The starting design was a 63-residue minibinder that laid two helices against a helical surface of its target, an HPt domain-containing protein from Nostocaceae. All structures and binding effects described here were computed, and none was measured experimentally.

Target sequence: MDEISKAEVLSNVLDAIALNELKDTICNNIVEEFIQIIDTYLEDTPQRLRSLSNAIIHGNAKTLQLEAHSLKSSSAIVGAKKLSLLCKQLEKLGRDGNINDAVLLVSQAMAEYVQVEAALQWECKVQHS

Starting binder sequence: MLTPREQFAVVIRGLFRTLKGTSQREALGPEVYPRAAQEEDARIAEAYENRLDELRIQLWGVA

Here is the predicted structure of the unmutated complex.
Amino acid sequence: MDEISKAEVLSNVLDAIALNELKDTICNNIVEEFIQIIDTYLEDTPQRLRSLSNAIIHGNAKTLQLEAHSLKSSSAIVGAKKLSLLCKQLEKLGRDGNINDAVLLVSQAMAEYVQVEAALQWECKVQHS
Amino acid sequence: MLTPREQFAVVIRGLFRTLKGTSQREALGPEVYPRAAQEEDARIAEAYENRLDELRIQLWGVA
């Protein structure tokens, strides 16, 4: 996949409006702050995805709701729009006590995170240049 | 006085500082990072997240 095709695929994964707001308004065009926020997200999110899976395994709807709410919040900030929407659905299922329907959505969130991670790593690489 | 947009930026920075600290302490293990401290960090992050929800409604009409 060439550079243009890679950029087009990554633009569908990340919300450009949210990313520009993060860079310009929230980080005040300070690259190191942007990189720190992205690195923090990339460290935090795998642990949250594991917590979502564990909540399903243990039938803990409250934990599912709370972890999904947290991941929805951080995902929206970094522009991971589809992941944030999946987490919004997971939050609702947790609130409703519906563990069984959450299994597929957590699997989809994990798959989406693979693409989000790659896109955010690329964004950090561009900022260093 | 901070505008709602300025408050949004401050709260985001606070949230991610909290998340960074949580990740660092989790890596140190349970002897250094007991359950009570884990619960306190989670409570602080939740407060920031709830504040972001309030500010999103104020700024854009959605949470």
């Amino acid at each position: 996949m060439d550079e243009i095709s890679k950029a087009e695929v990554l633009s569908n994964v990340l919300d450009a409006i949210a990313l520009n707001e993060l860079k310009d308004t929230i980080c005040n065009n300070i690259v190191e702050e942007f990189i720190q926020i992205i690195d923090t997200y990339l460290e935090d999110t795998p642990q949250r995805l594991r917590s979502l899976s564990n909540a399903i395994i243990h039938g803990n709807a409250k934990t599912l709701q709370l972890e999904a709410h947290s991941l929805k919040s951080s995902s929206a900030i970094v522009g991971a729009k589809k992941l944030s929407l999946l987490c919004k659905q997971l939050e609702k299922l947790g609130r409703d006590g519906n563990i069984n329907d959450a299994v597929l959505l957590v699997s989809q969130a994990m798959a989406e995170y693979v693409q989000v991670e790659a896109a955010l790593q690329w964004e950090c690489k561009v900022q260093h240049s | 006085m901070l505008t709602p947009r300025e408050q949004f930026a401050v709260v985001i920075r606070g949230l991610f500082r909290t998340l960074k600290g949580t990740s660092q302490r989790e890596a140190l293990g349970p002897e250094v990072y007991p359950r009570a401290a884990q619960e306190e960090d989670a409570r602080i992050a939740e407060a920031y997240e709830n504040r972001l929800d309030e500010l999103r409604i104020q700024l854009w009409g959605v949470a």

On the binder's first helix, Ala9 and Ile12 rested against target Ile26, and Ile12 also reached target Ile77. Binder Phe16 sat among target Ile37, Thr40, Tyr41, Ser74 and Ile77, while binder Leu19 lay against target Asp44. Binder Arg5 formed a salt bridge with target Glu21, and binder Arg13 and Glu26 hydrogen-bonded to the target's Ile26 backbone and Gln47, respectively. From the second helix, Glu49 hydrogen-bonded to target Ser70 and Asp53 to target His69. At each step, a script mutated the best binder so far, termed the parent.

The first step, Ala9→Ile, resulted in a large predicted loss of binding. The alanine's methyl group had rested on target Ile26, whereas the variant could not be placed reliably on the target. A bulky, branched side chain may not have fitted where the helices approached closely. The starting design remained the parent.

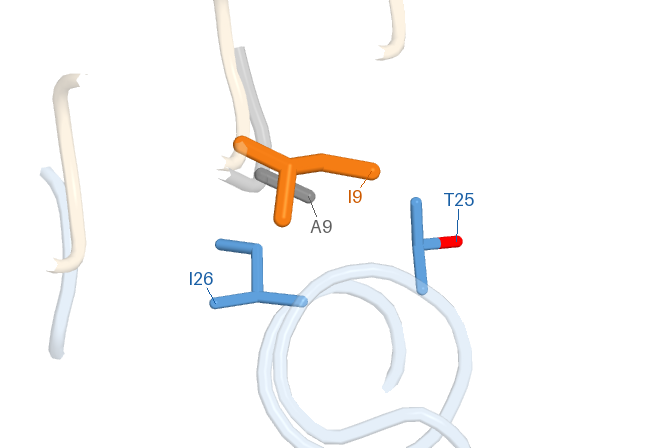
Binder Ala9→Ile beside target Thr25 and Ile26, with the old side chain gray, the new one orange and target residues blue, as in all close-ups. In every panel, a dashed line is a polar contact in that particular model; some don't hold up in repeat predictions, and the text doesn't count them.

Versus the parent, the variant with Phe16→Ala and Glu49→Asp was predicted to be much the weaker binder. It lacked the ring that had lain among target Ile37, Tyr41 and their neighbours, and it shortened the acid that had reached target Ser70. No dependable binding arrangement emerged, and either mutation could have been responsible.

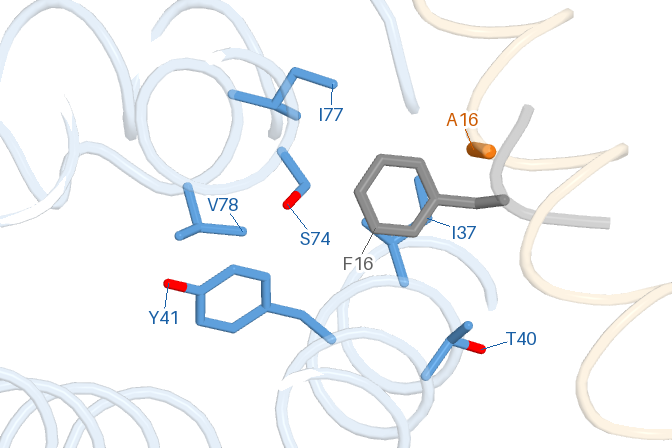
Binder Phe16→Ala among target Ile37, Thr40, Tyr41, Ser74, Ile77 and Val78.

Arg13→Lys made the design a tighter binder in the prediction. Lysine preserved the hydrogen bond to the backbone of target Ile26, while also packing against that residue and forming a salt bridge with target Glu33. Since both side chains are positive, the gain probably came from how the slimmer lysine positioned its charge. This variant became the parent.

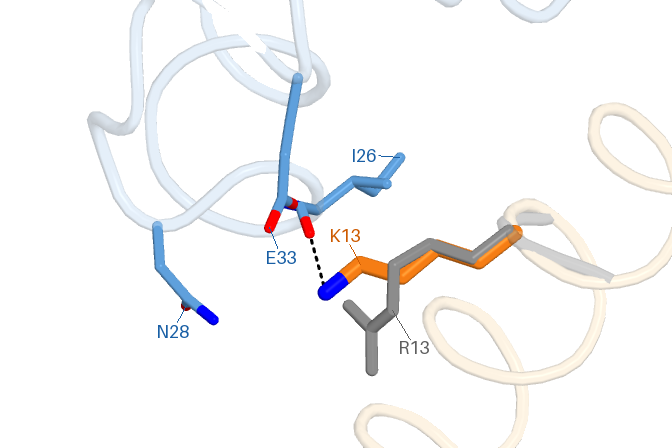
Binder Arg13→Lys with target Ile26, Asn28 and Glu33.

Assessed against the target, the variant with Lys13→Gln and Glu46→Asp showed a large loss in computed affinity. Neutral glutamine kept the backbone hydrogen bond but gave up the packing on target Ile26 and the salt bridge to target Glu33. On the second helix, Asp46 lost a marginal contact with target Leu66. The contacts pointed toward position 13, although the mutations were not tested separately.

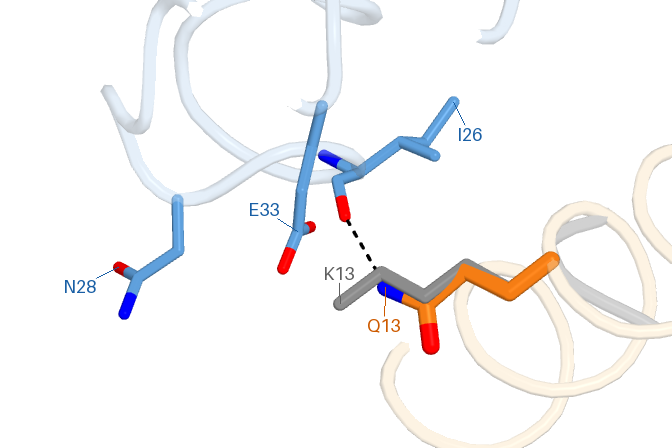
Binder Lys13→Gln with target Ile26, Asn28 and Glu33.

A binder taking on Lys13→Arg and Phe16→Met was expected to lose much of its binding. The pair reversed the earlier lysine substitution and replaced the ring beside target Ile37 and Tyr41 with a flexible chain. The modelled complex was too uncertain for its contacts to be interpreted.

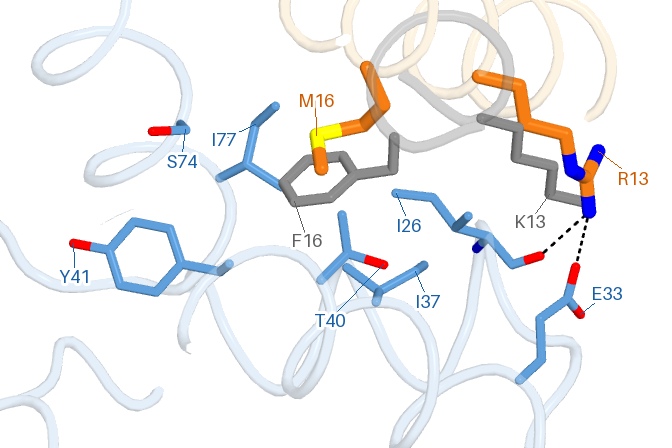
Binder Phe16→Met and Lys13→Arg with target Ile26, Glu33, Ile37, Thr40, Tyr41, Ser74 and Ile77.

Compared with the parent, the variant with Phe16→Met and Asn50→Val was modelled as far weaker. Lys13 was retained this time, yet the binder again found no reliable placement. Asn50, on the second helix, had only grazed target His69, so the lost ring was the likelier cause, though valine's low helix propensity could have contributed.

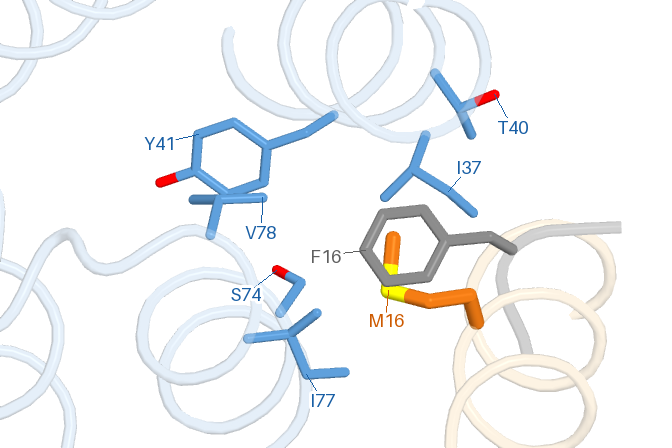
Binder Phe16→Met among target Ile37, Thr40, Tyr41, Ser74, Ile77 and Val78.

Lys20→Arg with Glu40→Arg left predicted binding neither appreciably tighter nor looser. On the first helix, Arg20 kept the lysine's contact with target Thr40 and extended to target Gln36. Binder position 40, on the second helix, made no lasting contact with either charge. The added reach brought no evident benefit, and the parent was retained.

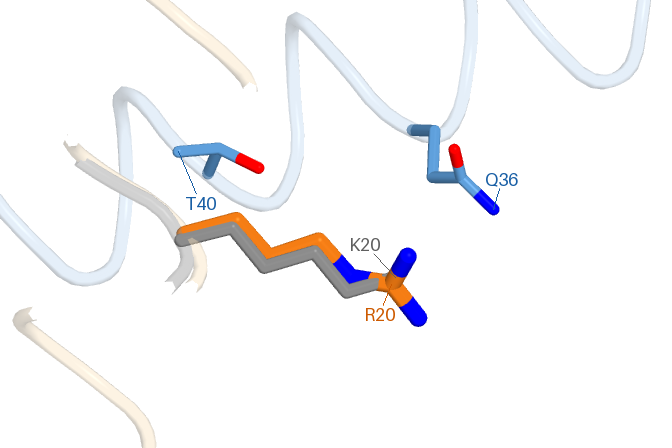
Binder Lys20→Arg beside target Gln36 and Thr40.

The variant carrying Phe16→Met alone showed a large drop in predicted affinity. Methionine still lay against target Ile37, Thr40 and Tyr41, but no longer against Ser74 or Ile77. Hydrophobicity was apparently insufficient without the breadth of the ring to span the site. This mutation could by itself have accounted for the losses in both earlier pairs that contained it.

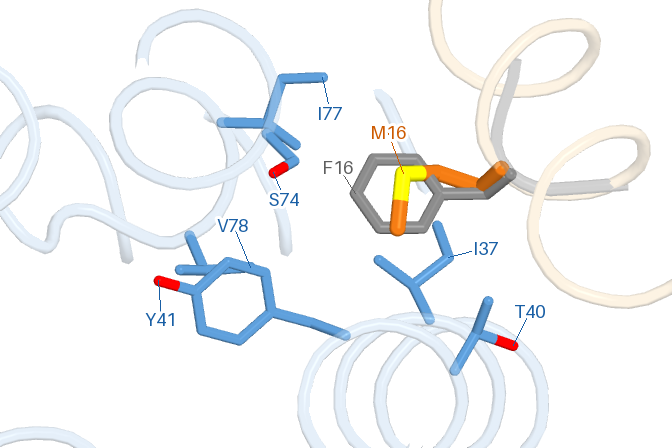
Binder Phe16→Met with target Ile37, Thr40, Tyr41, Ser74, Ile77 and Val78.

When the binder took on Glu46→Leu, the computed result was essentially no change in binding. Leucine only brushed target Leu66, as glutamate had, along with target His69. That histidine gained packing from binder Glu49 and exchanged its hydrogen bond with binder Asp53 for one with Asn50. These changes may have offset one another, and the mutation was not carried forward.

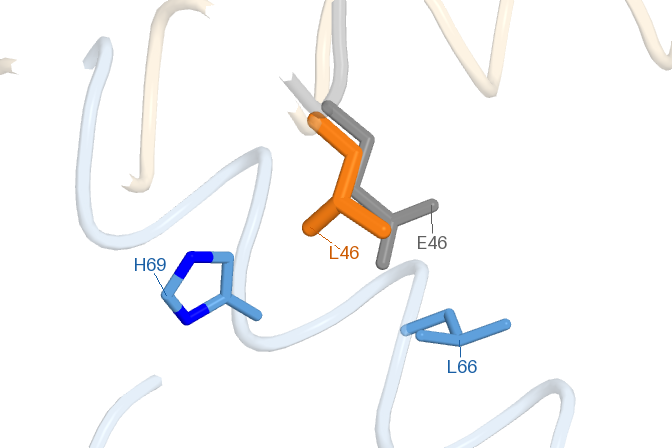
Binder Glu46→Leu near target Leu66 and His69.

Versus the parent, the variant with Phe8→Tyr and Ser23→Arg was predicted to be the stronger binder. Both positions lay on the first helix. Serine had scarcely reached target Glu43 and Asp44, whereas arginine lay along both, touched target Gln47 and formed a salt bridge with Asp44, despite the nearby positive charge of target Arg48. Tyr8 added a faint contact with target Ile26. A long cation suited to this acidic patch was the more plausible source of the gain, but neither mutation was isolated. Both entered the parent.

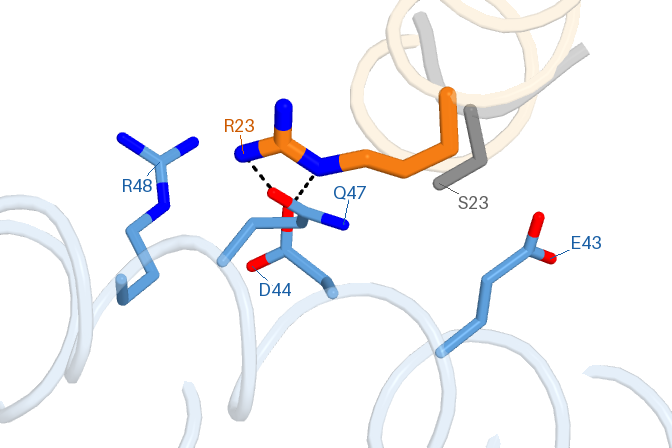
Binder Ser23→Arg with target Glu43, Asp44, Gln47 and Arg48.

Arg5→Tyr with Arg23→Tyr made the binder far looser than its parent in the prediction. The salt bridges to target Glu21 and Asp44 both disappeared, leaving Tyr5 just grazing target Ile17 and Tyr23 without a stable partner. The binder shifted, and its Leu19 left target Asp44. Removing charges toward both ends of the first helix may have unsettled its alignment.

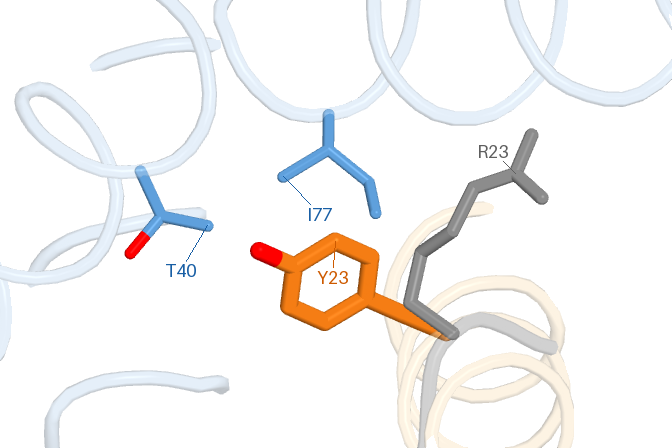
Binder Arg23→Tyr with target Thr40 and Ile77, the old binder superimposed on the new pose.

Evaluated against the target, the variant with Arg23→Met and Asp53→Pro suffered a large loss in modelled affinity. Methionine touched target Asp44 and Gln47 but could not form a salt bridge. Proline removed the hydrogen bond to target His69 and may have distorted the second helix. The binder moved, so that target Glu21 paired with its Arg56 instead of Arg5, and its Lys13 and Phe16 each lost part of their hold.

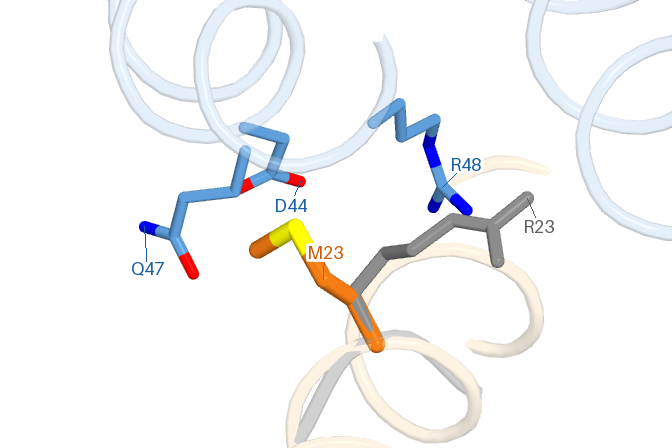
Binder Arg23→Met with target Asp44, Gln47 and Arg48, the old binder superimposed on the new pose.

Introducing Ala9→Asn and Phe16→Arg resulted in a severe predicted loss of binding. A larger, polar residue replaced the methyl group against target Ile26, and a charge replaced the ring between target Ile37 and Ile77. No trustworthy arrangement was obtained, plausibly because both new side chains were costly to bury against nonpolar surfaces.

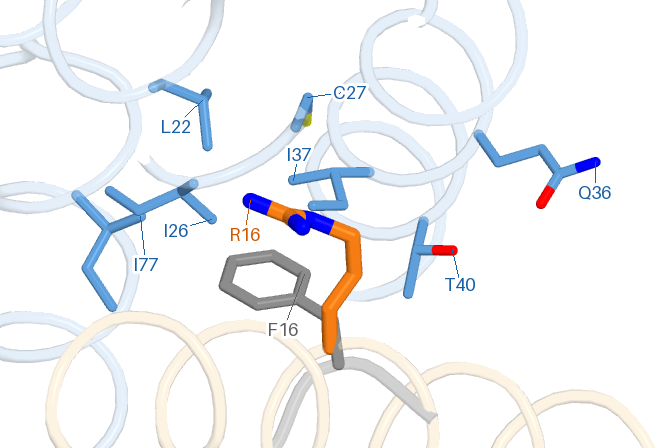
Binder Phe16→Arg with target Leu22, Ile26, Cys27, Gln36, Ile37, Thr40 and Ile77, the variant superimposed on the earlier design's pose.

Beside the parent, the variant with Lys20→Ser and Glu49→Asn was predicted to be about as good a binder. Position 20 skimmed target Thr40 before and after. Asn49 let go of target Ser70 but stayed against target Ser73 and hydrogen-bonded to it, while binder Glu46 gained a hydrogen bond to target His69. A negative charge at position 49 thus seemed dispensable. The parent was unchanged.

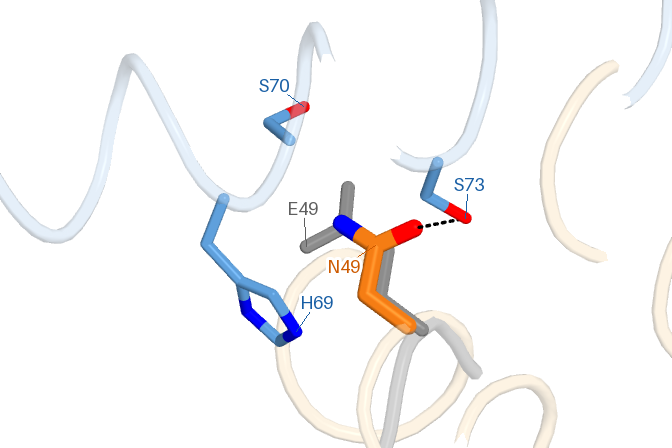
Binder Glu49→Asn with target His69, Ser70 and Ser73.

Phe16→Asp with Asp53→Ala greatly loosened binding in the computation. Asp16 left the site the ring had filled and touched target Ile26 instead, and Ala53 could not hydrogen-bond to target His69. As the binder shifted, its Ala9 lost target Ile26 and its Ile12 lost target Ile77, and new contacts elsewhere did not compensate. A small acid was probably ill suited to the ring's largely nonpolar site.

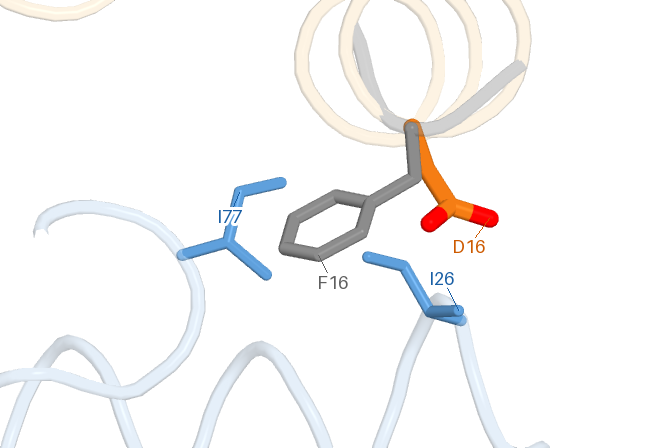
Binder Phe16→Asp with target Ile26 and Ile77, the old binder superimposed on the new pose.

Lys20→Arg and Glu40→Arg, now assessed in the parent containing Tyr8 and Arg23, gave little change in predicted affinity. As before, Arg20 lay against target Gln36 and Thr40, while binder Arg40 found no steady partner. Neither mutation was kept.

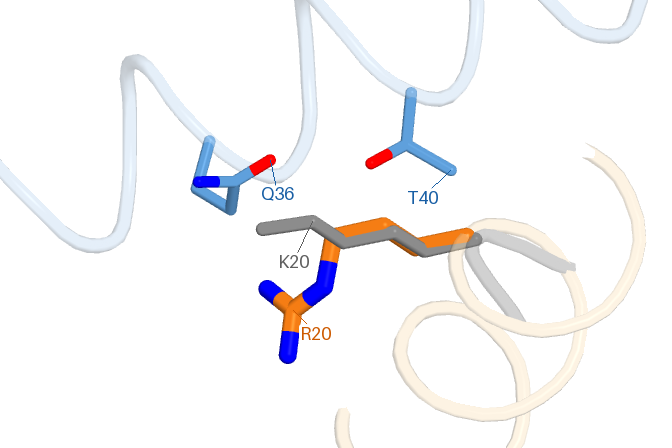
Binder Lys20→Arg with target Gln36 and Thr40.

When the binder took on Ile12→Ser and Leu52→Ile, the result was a predicted improvement in binding. Serine, though smaller and polar, still met target Ile26 and Ile77, and Ile52 on the second helix settled against Ile77, which leucine had only grazed. Binder Arg5 and Ala9 gained contacts with target Thr25, and binder Phe16 reached target Val78. However, binder Lys13 lost its backbone hydrogen bond and its salt bridge, so neither was indispensable here. A smaller residue at position 12 may have allowed closer seating, but the gain could be assigned only to the pair. Both mutations were carried forward.

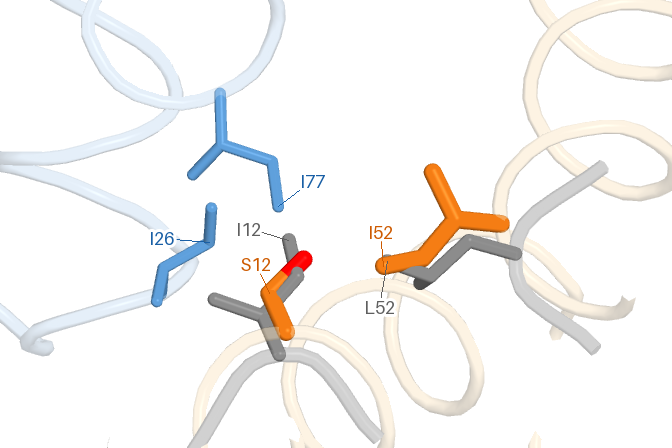
Binder Ile12→Ser and Leu52→Ile with target Ile26 and Ile77.

Versus this parent, the variant with Arg5→Met and Glu49→Ile was expected to bind about equally well. Met5 traded the salt bridge to target Glu21 and the hydrogen bond to target Thr25 for packing on Thr25. Ile49 lay against target His69, Ser70 and Ser73 without the former hydrogen bond. Binder Ile52, Asp53 and Arg56 lost interactions with target Ile77, Lys72 and Ala76, respectively. The contacts did not clearly explain why these losses were tolerated, and the parent was retained.

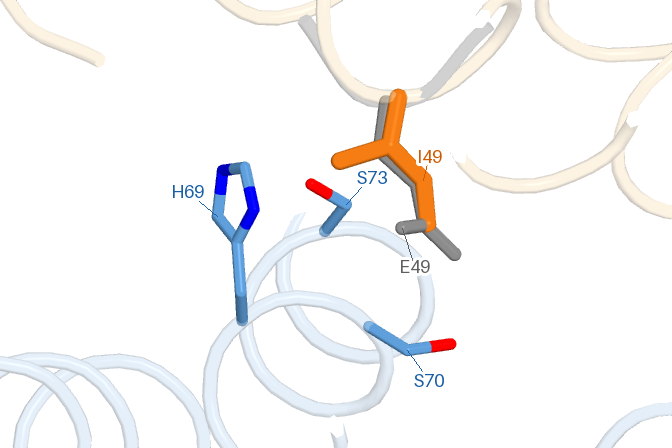
Binder Glu49→Ile with target His69, Ser70 and Ser73.

The best design overall combined Phe8→Tyr, Ile12→Ser, Arg13→Lys, Ser23→Arg and Leu52→Ile. It was predicted to bind far better than the starting design, and its interface was modelled with confidence.

Final binder sequence: MLTPREQYAVVSKGLFRTLKGTRQREALGPEVYPRAAQEEDARIAEAYENRIDELRIQLWGVA

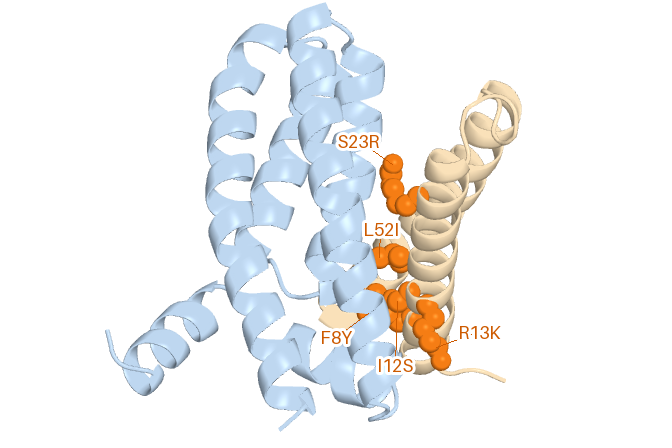
The final complex, with the target pale blue, the binder pale orange and side chains that differ from the starting design shown as orange spheres.

Taken together, the predictions favored a binder whose first helix covered the nonpolar surface around target Ile26, Ile37, Tyr41 and Ile77. The clearest preferences were for the broad phenylalanine ring at binder position 16, where even methionine fell far short, and a small alanine at position 9. Lysine was preferred to arginine at position 13, beside target Ile26 and Glu33. Two further preferences were established only as pairs: Ser12 with Ile52 around target Ile77, and Tyr8 with Arg23, whose long, positive side chain met the acidic patch at target Glu43 and Asp44.

Binder positions 20, 40, 46 and 49 accepted some quite different side chains with little predicted effect, as did position 5 when methionine accompanied Ile49. The predictions argued against bulk at position 9 and against every replacement tried for Phe16. With less certainty, because the mutations came in pairs, they also disfavored removing the positive charge at position 13 or 23 and placing a proline within the second helix.